# Nanobody mutations at the interface with FliS

The target was the flagellar biosynthesis protein FliS from Rhodobacterales: MRDKPMNELSPQMIYKRTQATAVPELNDVHDLIYVTLKELHRSLAVLNEKPTFGSDVHNNHSSRALTALYVLQVSLDFDRGGEIATNLFKLYEYCRSQLVGLSTRDESADISTSLTIITELLDAWKRIK

Starting nanobody (both chains are numbered sequentially): QVQLQESGGGLVQPGGSLRLSCAASGDDLDKYYMGWYRQAPGHQRELVAVKFAPGVSTYTESVKGRFTISRDNARKMVYLQMNSLKPEDTAVYYCNAGYFGSVVRGGEGYNYWGQGTQVTVSS

The predicted pose of the binder on its target:
Amino acid sequence: MRDKPMNELSPQMIYKRTQATAVPELNDVHDLIYVTLKELHRSLAVLNEKPTFGSDVHNNHSSRALTALYVLQVSLDFDRGGEIATNLFKLYEYCRSQLVGLSTRDESADISTSLTIITELLDAWKRIK
Amino acid sequence: QVQLQESGGGLVQPGGSLRLSCAASGDDLDKYYMGWYRQAPGHQRELVAVKFAPGVSTYTESVKGRFTISRDNARKMVYLQMNSLKPEDTAVYYCNAGYFGSVVRGGEGYNYWGQGTQVTVSS
């Protein structure tokens, strides 16, 4: 167990805890969010092509997408961000609910809307740098 | 540094419509999420709508389906189209531009506000 509770860890440390493989050094929180959005976007794009349920491709990208959403959500600053951070959290929750629906074979699950949302957020995040 | 100036407020009857405008200057709007807040007398300021990206907008529940936020980055304008107005929509409306880093722990944060425009919905 680390010395700090999970809710006191920096976004960079949380990202490292959730990755299955070594990652590049991420000293800038902007780069962390950018990489996480890119990873989420890629996995949503793969899942939007409807890989066979239960396949390695489906399972791997579902897990990666859920992990990326976790990192994005725990990185939010609700004190400074207030209601804006809450609204972003809800957008990420929508995406999570559709991924969970896909994993439970809910026929109403829709990855395309999540992919659009994340694509737009990724493009916006790129323009900051 | 972004400067914001609201316009388009006024007195309107219930069921009516108004379009608020927010003119921005000083920086490239692409770096910012843009939003509208409102504050009624005796209430805390509340978020009404935010546009995070061209296709990504969120609204407080009480205005969904009635209000639409839009932005024109070329003209540096943000709009709030308000339809089917109700007396509870009466408030001072504020335009906001926020740097995306401001919502992320450890990120750089900048927020800019206009002076507000009064919307009054009354018979």

All structures and effects on binding described here are a prediction model's estimates, presumably reasonable but not measured.

## CDR2 and the neighbouring loops

Step 1 changed V to Y at position 56, in the nanobody's CDR2, and the modelled interaction became much weaker. V56 had packed against target I117 and E120, whereas the mutant could not be placed with confidence. The ring may have been too large for this site. The starting sequence remained the parent.

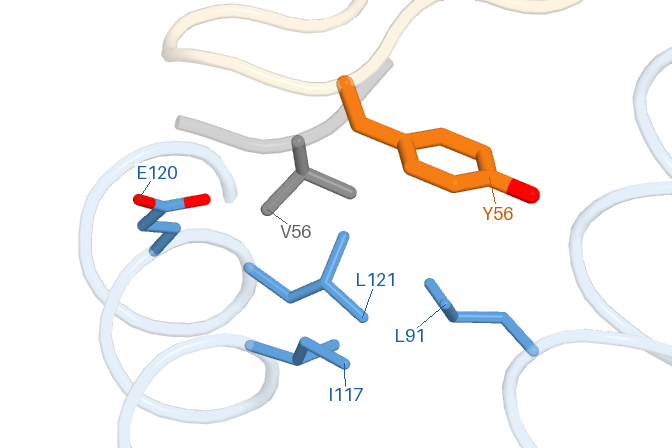
V to Y at position 56 near target L91, I117, E120 and L121, with the old side chain gray, the new one orange and target residues blue. In every panel, a dashed line is a polar contact in that particular model; the discussion ignores those that don't recur across predictions.

In step 2, S replaced Y at position 99 in CDR3, and the design ranked higher. Y99 had rested on target I128, while S99 made no persistent contact. The contacts did not explain the gain, but the ring was evidently dispensable. This became the parent sequence.

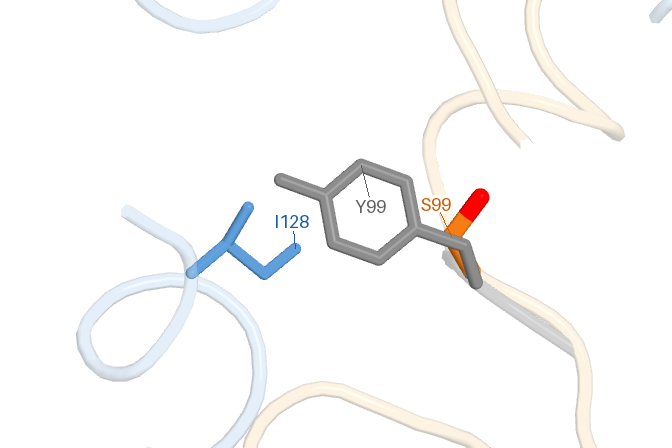
Y to S at position 99, with target I128.

Step 3 combined Y to V at position 33 in CDR1 with V to T at position 56, and was expected to reduce affinity sharply. V33 lost the tyrosine's contact with target I84. T56 kept target L91 and hydrogen-bonded to E120, but no longer packed on I117. Nanobody S102 also gained a backbone hydrogen bond to target G81. The new polar contacts apparently could not replace the lost hydrophobic packing, and the pair was discarded.

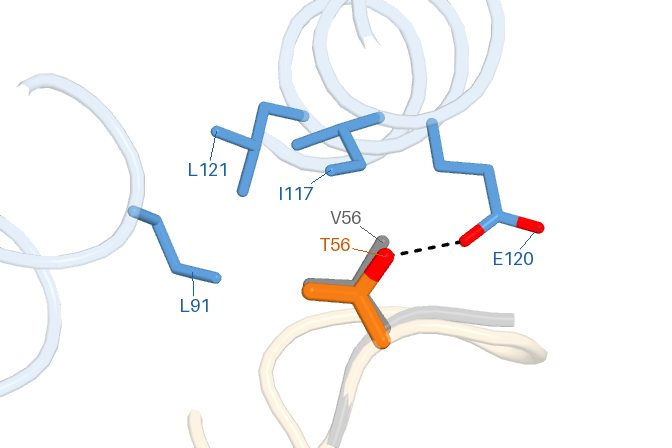
V to T at position 56, with target L91, I117, E120 and L121.

Step 4 introduced F to Y at position 52 and A to Y at position 53, both in CDR2, and ranked far lower. Y52 retained target I84 and L88 but lost N87 and L91. Y53 left target E120 for A124 and R127, hydrogen-bonding to the latter, while nanobody V56 lost target I117. The added bulk may have displaced the loop. Neither mutation was kept.

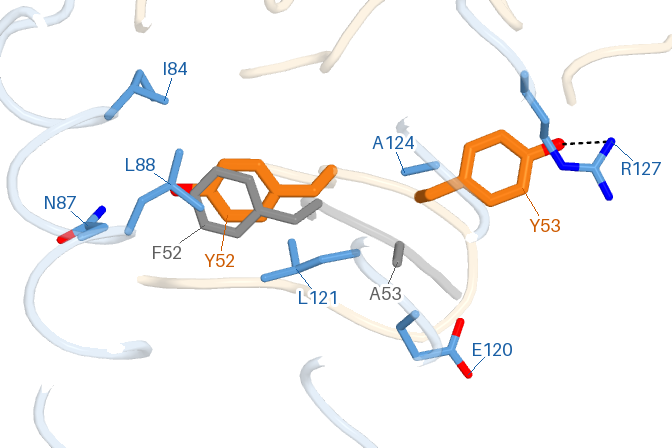
F to Y at position 52 and A to Y at position 53, with target I84, N87, L88, E120, L121, A124 and R127.

In step 5, G to R at position 55 in CDR2 and V to A at position 103 in CDR3 left predicted affinity about the same. R55 preserved the backbone hydrogen bond to target E120 and added packing and a salt bridge there. A103 kept its backbone bond to target D77 but lost contact with G81 and I84. The effects may have cancelled, or both may have been small. The parent sequence was retained.

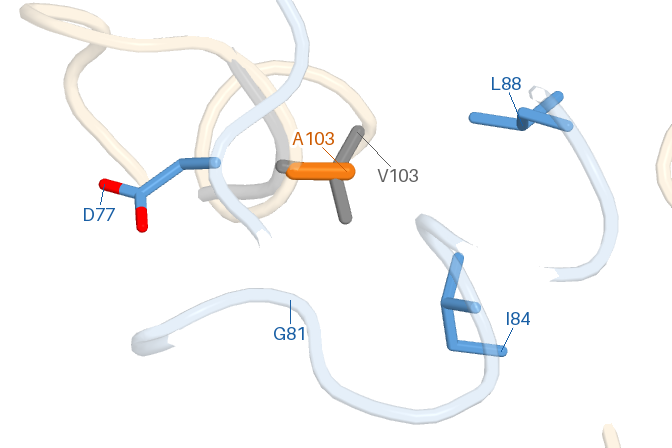
V to A at position 103, with target D77, G81, I84 and L88.

Step 6 paired F to L at position 52 with V to G at position 104 in CDR3, greatly weakening the modelled interaction. F52 had covered target I84, N87, L88 and L91. V104 had packed on target V29, I33, S75 and W125, with a backbone bond to R80. No reliable binding mode emerged, plausibly because hydrophobic surface was removed from both loops at once, and the mutant was dropped.

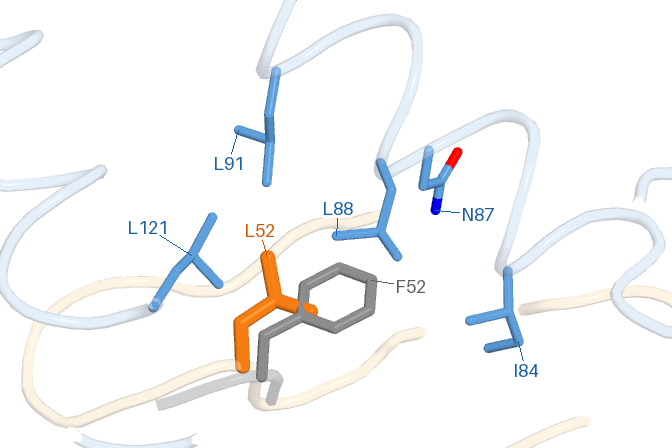
F to L at position 52, overlaid on the parent's pose, with target I84, N87, L88, L91 and L121.

## The CDR3 contact surface

Step 7, G to L at position 101 with R to K at position 105, was expected to enhance affinity. G101 had offered a backbone hydrogen bond to target R80; L101 instead packed against H30, W125 and I128. Like the arginine, K105 hydrogen-bonded to the backbone of target V74 and S75 and lay along S75, L76 and D77. The new packing was a possible cause, although the mutations were not tested separately. Both entered the parent sequence.

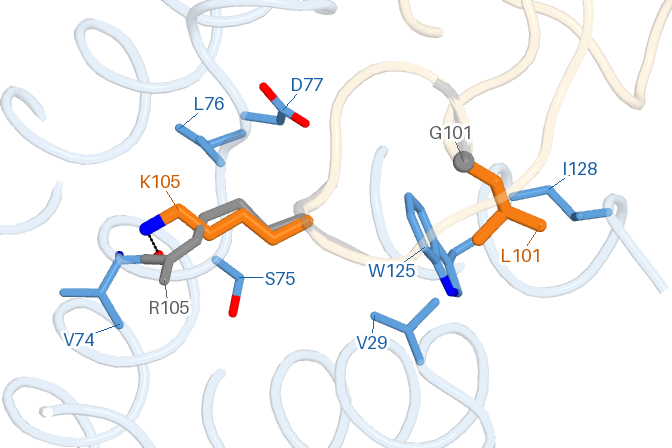
G to L at position 101 and R to K at position 105, with target V29, V74, S75, L76, D77, W125 and I128.

With G to D at position 107, step 8 ranked lower. The backbone hydrogen bond to target R80 persisted, and D107 added contact with V29. A carboxylate beside that nonpolar residue may have been costly, or the loop may have needed glycine's flexibility. G107 was retained.

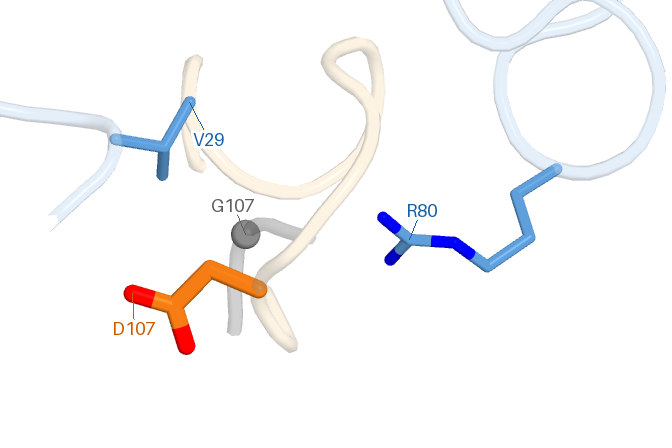
G to D at position 107, with target V29 and R80.

Step 9 changed F to K at position 100, and the modelled interaction grew stronger. F100 had packed on target A124, W125 and I128. K100 still lay against W125 and I128 and hydrogen-bonded to the backbone of A124, although nanobody V104 lost its bond to target R80. Lysine may suit this helix end because its aliphatic stem can pack while its amine reaches a carbonyl. The mutation was carried forward.

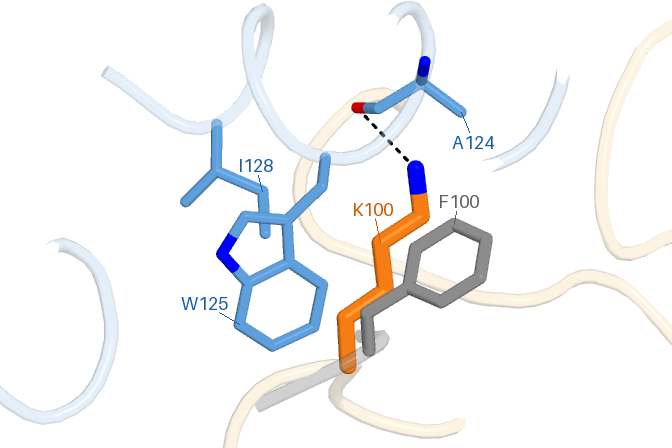
F to K at position 100, with target A124, W125 and I128.

In step 10, Y to F at position 33 together with K to I at position 100 reduced predicted affinity. F33 still touched target I84, and I100 packed on W125 and I128 without the hydrogen bond to A124. Nanobody L101 and V104 gained contacts with target I128 and W125, respectively. Loss of either the lysine's amine or the tyrosine's hydroxyl could have been responsible, and the parent sequence was unchanged.

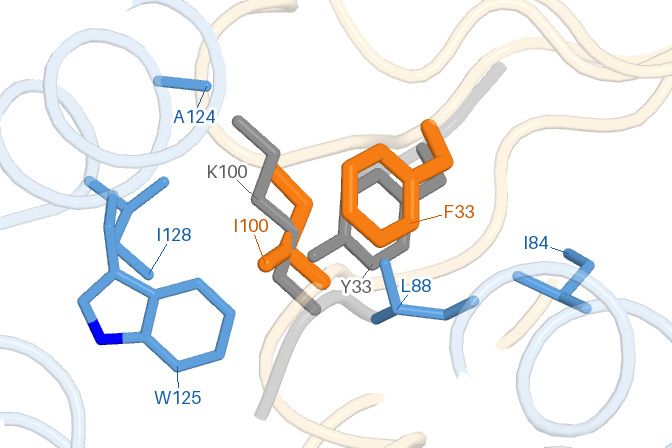
Y to F at position 33 and K to I at position 100, with target I84, L88, A124, W125 and I128.

## Loop contacts across the target helices

Step 11 made the mutations V to M at position 56 and V to H at position 103, and the design ranked far lower. M56 kept target L91 and I117, reached L121, and exchanged packing on E120 for a backbone hydrogen bond. Nanobody T58 lost target L91. H103 retained target D77 and I84 but lost G81. Either larger side chain may have disturbed the fit, and neither was adopted.

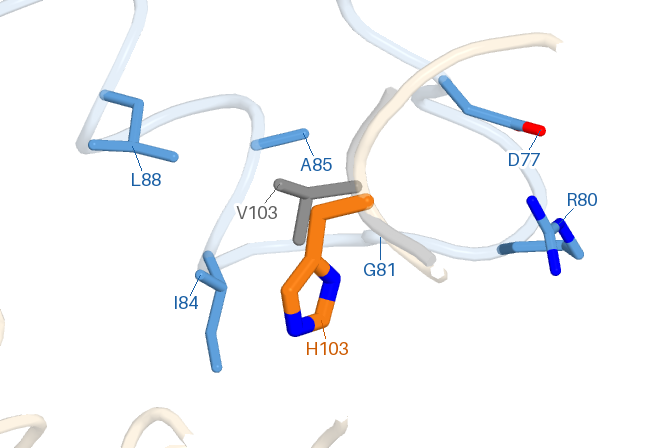
V to H at position 103, with target D77, R80, G81, I84, A85 and L88.

For step 12, D to S at position 28 in CDR1 and V to I at position 104 gave no clear change in the modelled interaction. D28 had only grazed target R127, and S28 made no lasting contact. I104 packed on target V29, I33 and S75, as valine had. Nanobody K100 lost its hydrogen bond to target A124, suggesting that this bond alone might not explain the lysine's advantage. The parent sequence stood.

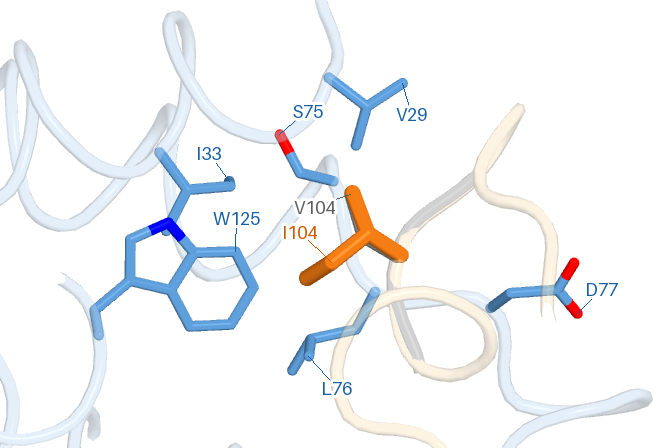
V to I at position 104, with target V29, I33, S75, L76, D77 and W125.

Step 13, L to T at position 101, ranked level with the parent sequence. T101 kept contact with target W125 and gave up H30, so the leucine's longer reach appeared to add little. L101 stayed.

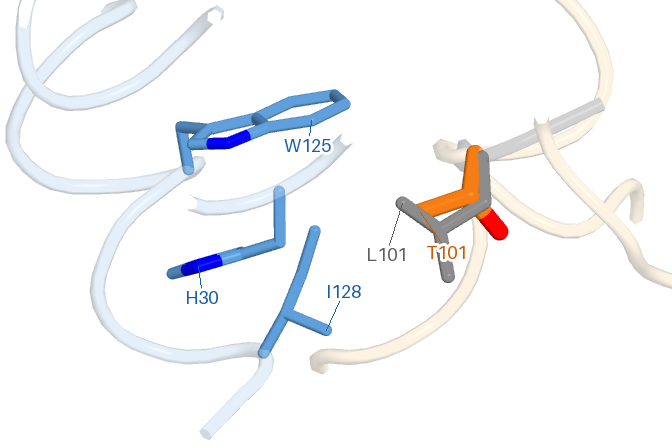
L to T at position 101, with target H30, W125 and I128.

Predicted affinity was likewise essentially unchanged in step 14, which changed G to Y at position 55. Packing on target E120 replaced the backbone hydrogen bond to it. Together with step 5, this suggested that the position had room for large side chains but gained little from them. G55 was kept.

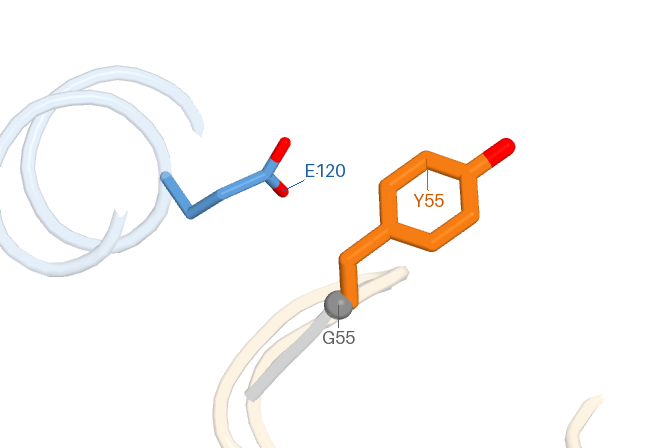
G to Y at position 55, with target E120.

In step 15, F to N at position 52 made the modelled interaction much weaker. In place of the ring's packing on target I84, N87, L88 and L91, the prediction gave no dependable arrangement of the complex. A small polar amide was probably a poor match for this mostly hydrophobic patch, and the mutation was rejected.

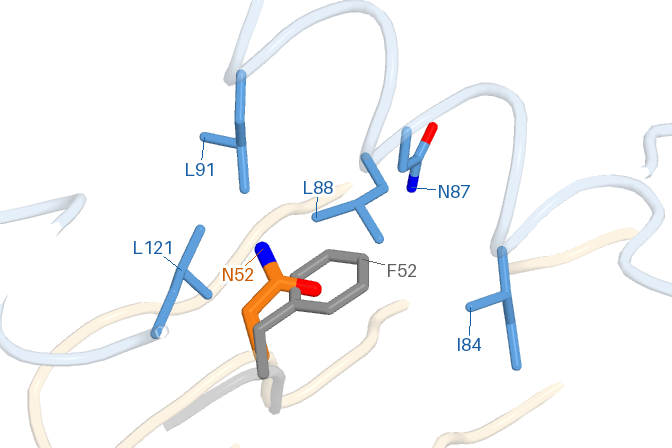
F to N at position 52, overlaid on the parent's pose, with target I84, N87, L88, L91 and L121.

## The complete interface

The best design came from step 9 and carried Y to S at position 99, F to K at position 100, G to L at position 101 and R to K at position 105. It ranked far higher than the start, with a confidently predicted interface.

Final sequence: QVQLQESGGGLVQPGGSLRLSCAASGDDLDKYYMGWYRQAPGHQRELVAVKFAPGVSTYTESVKGRFTISRDNARKMVYLQMNSLKPEDTAVYYCNAGSKLSVVKGGEGYNYWGQGTQVTVSS

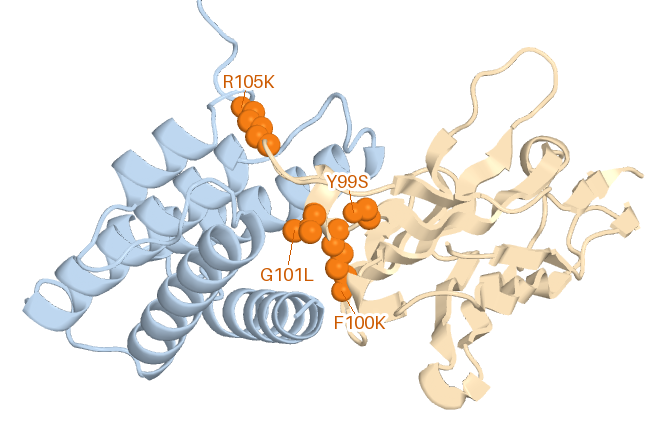
The final complex, with the target pale blue, the nanobody pale orange and side chains that differ from the start as orange spheres.

The predictions favored a close hydrophobic fit in CDR2, with F52 on target I84, L88 and L91 and the compact V56 on L91 and I117. Every variant altering either position ranked far lower, although some carried a second mutation. Nanobody Y33 and framework L47 also covered target I84, and T58 hydrogen-bonded to N87.

In CDR3, they favored a small residue at 99, lysine at 100 beside target A124, W125 and I128, and leucine or threonine at 101 against W125. Valine or isoleucine at 104 suited target V29 and I33. The nanobody's V103, K105 and G107 held the target segment from V74 to R80, largely through backbone hydrogen bonds.

The changes to avoid, by these predictions, were smaller or more polar residues at 52, bulkier or polar ones at 56, and aspartate at 107. Additional contacts, including a salt bridge to target E120, were no guarantee of a stronger modelled interaction.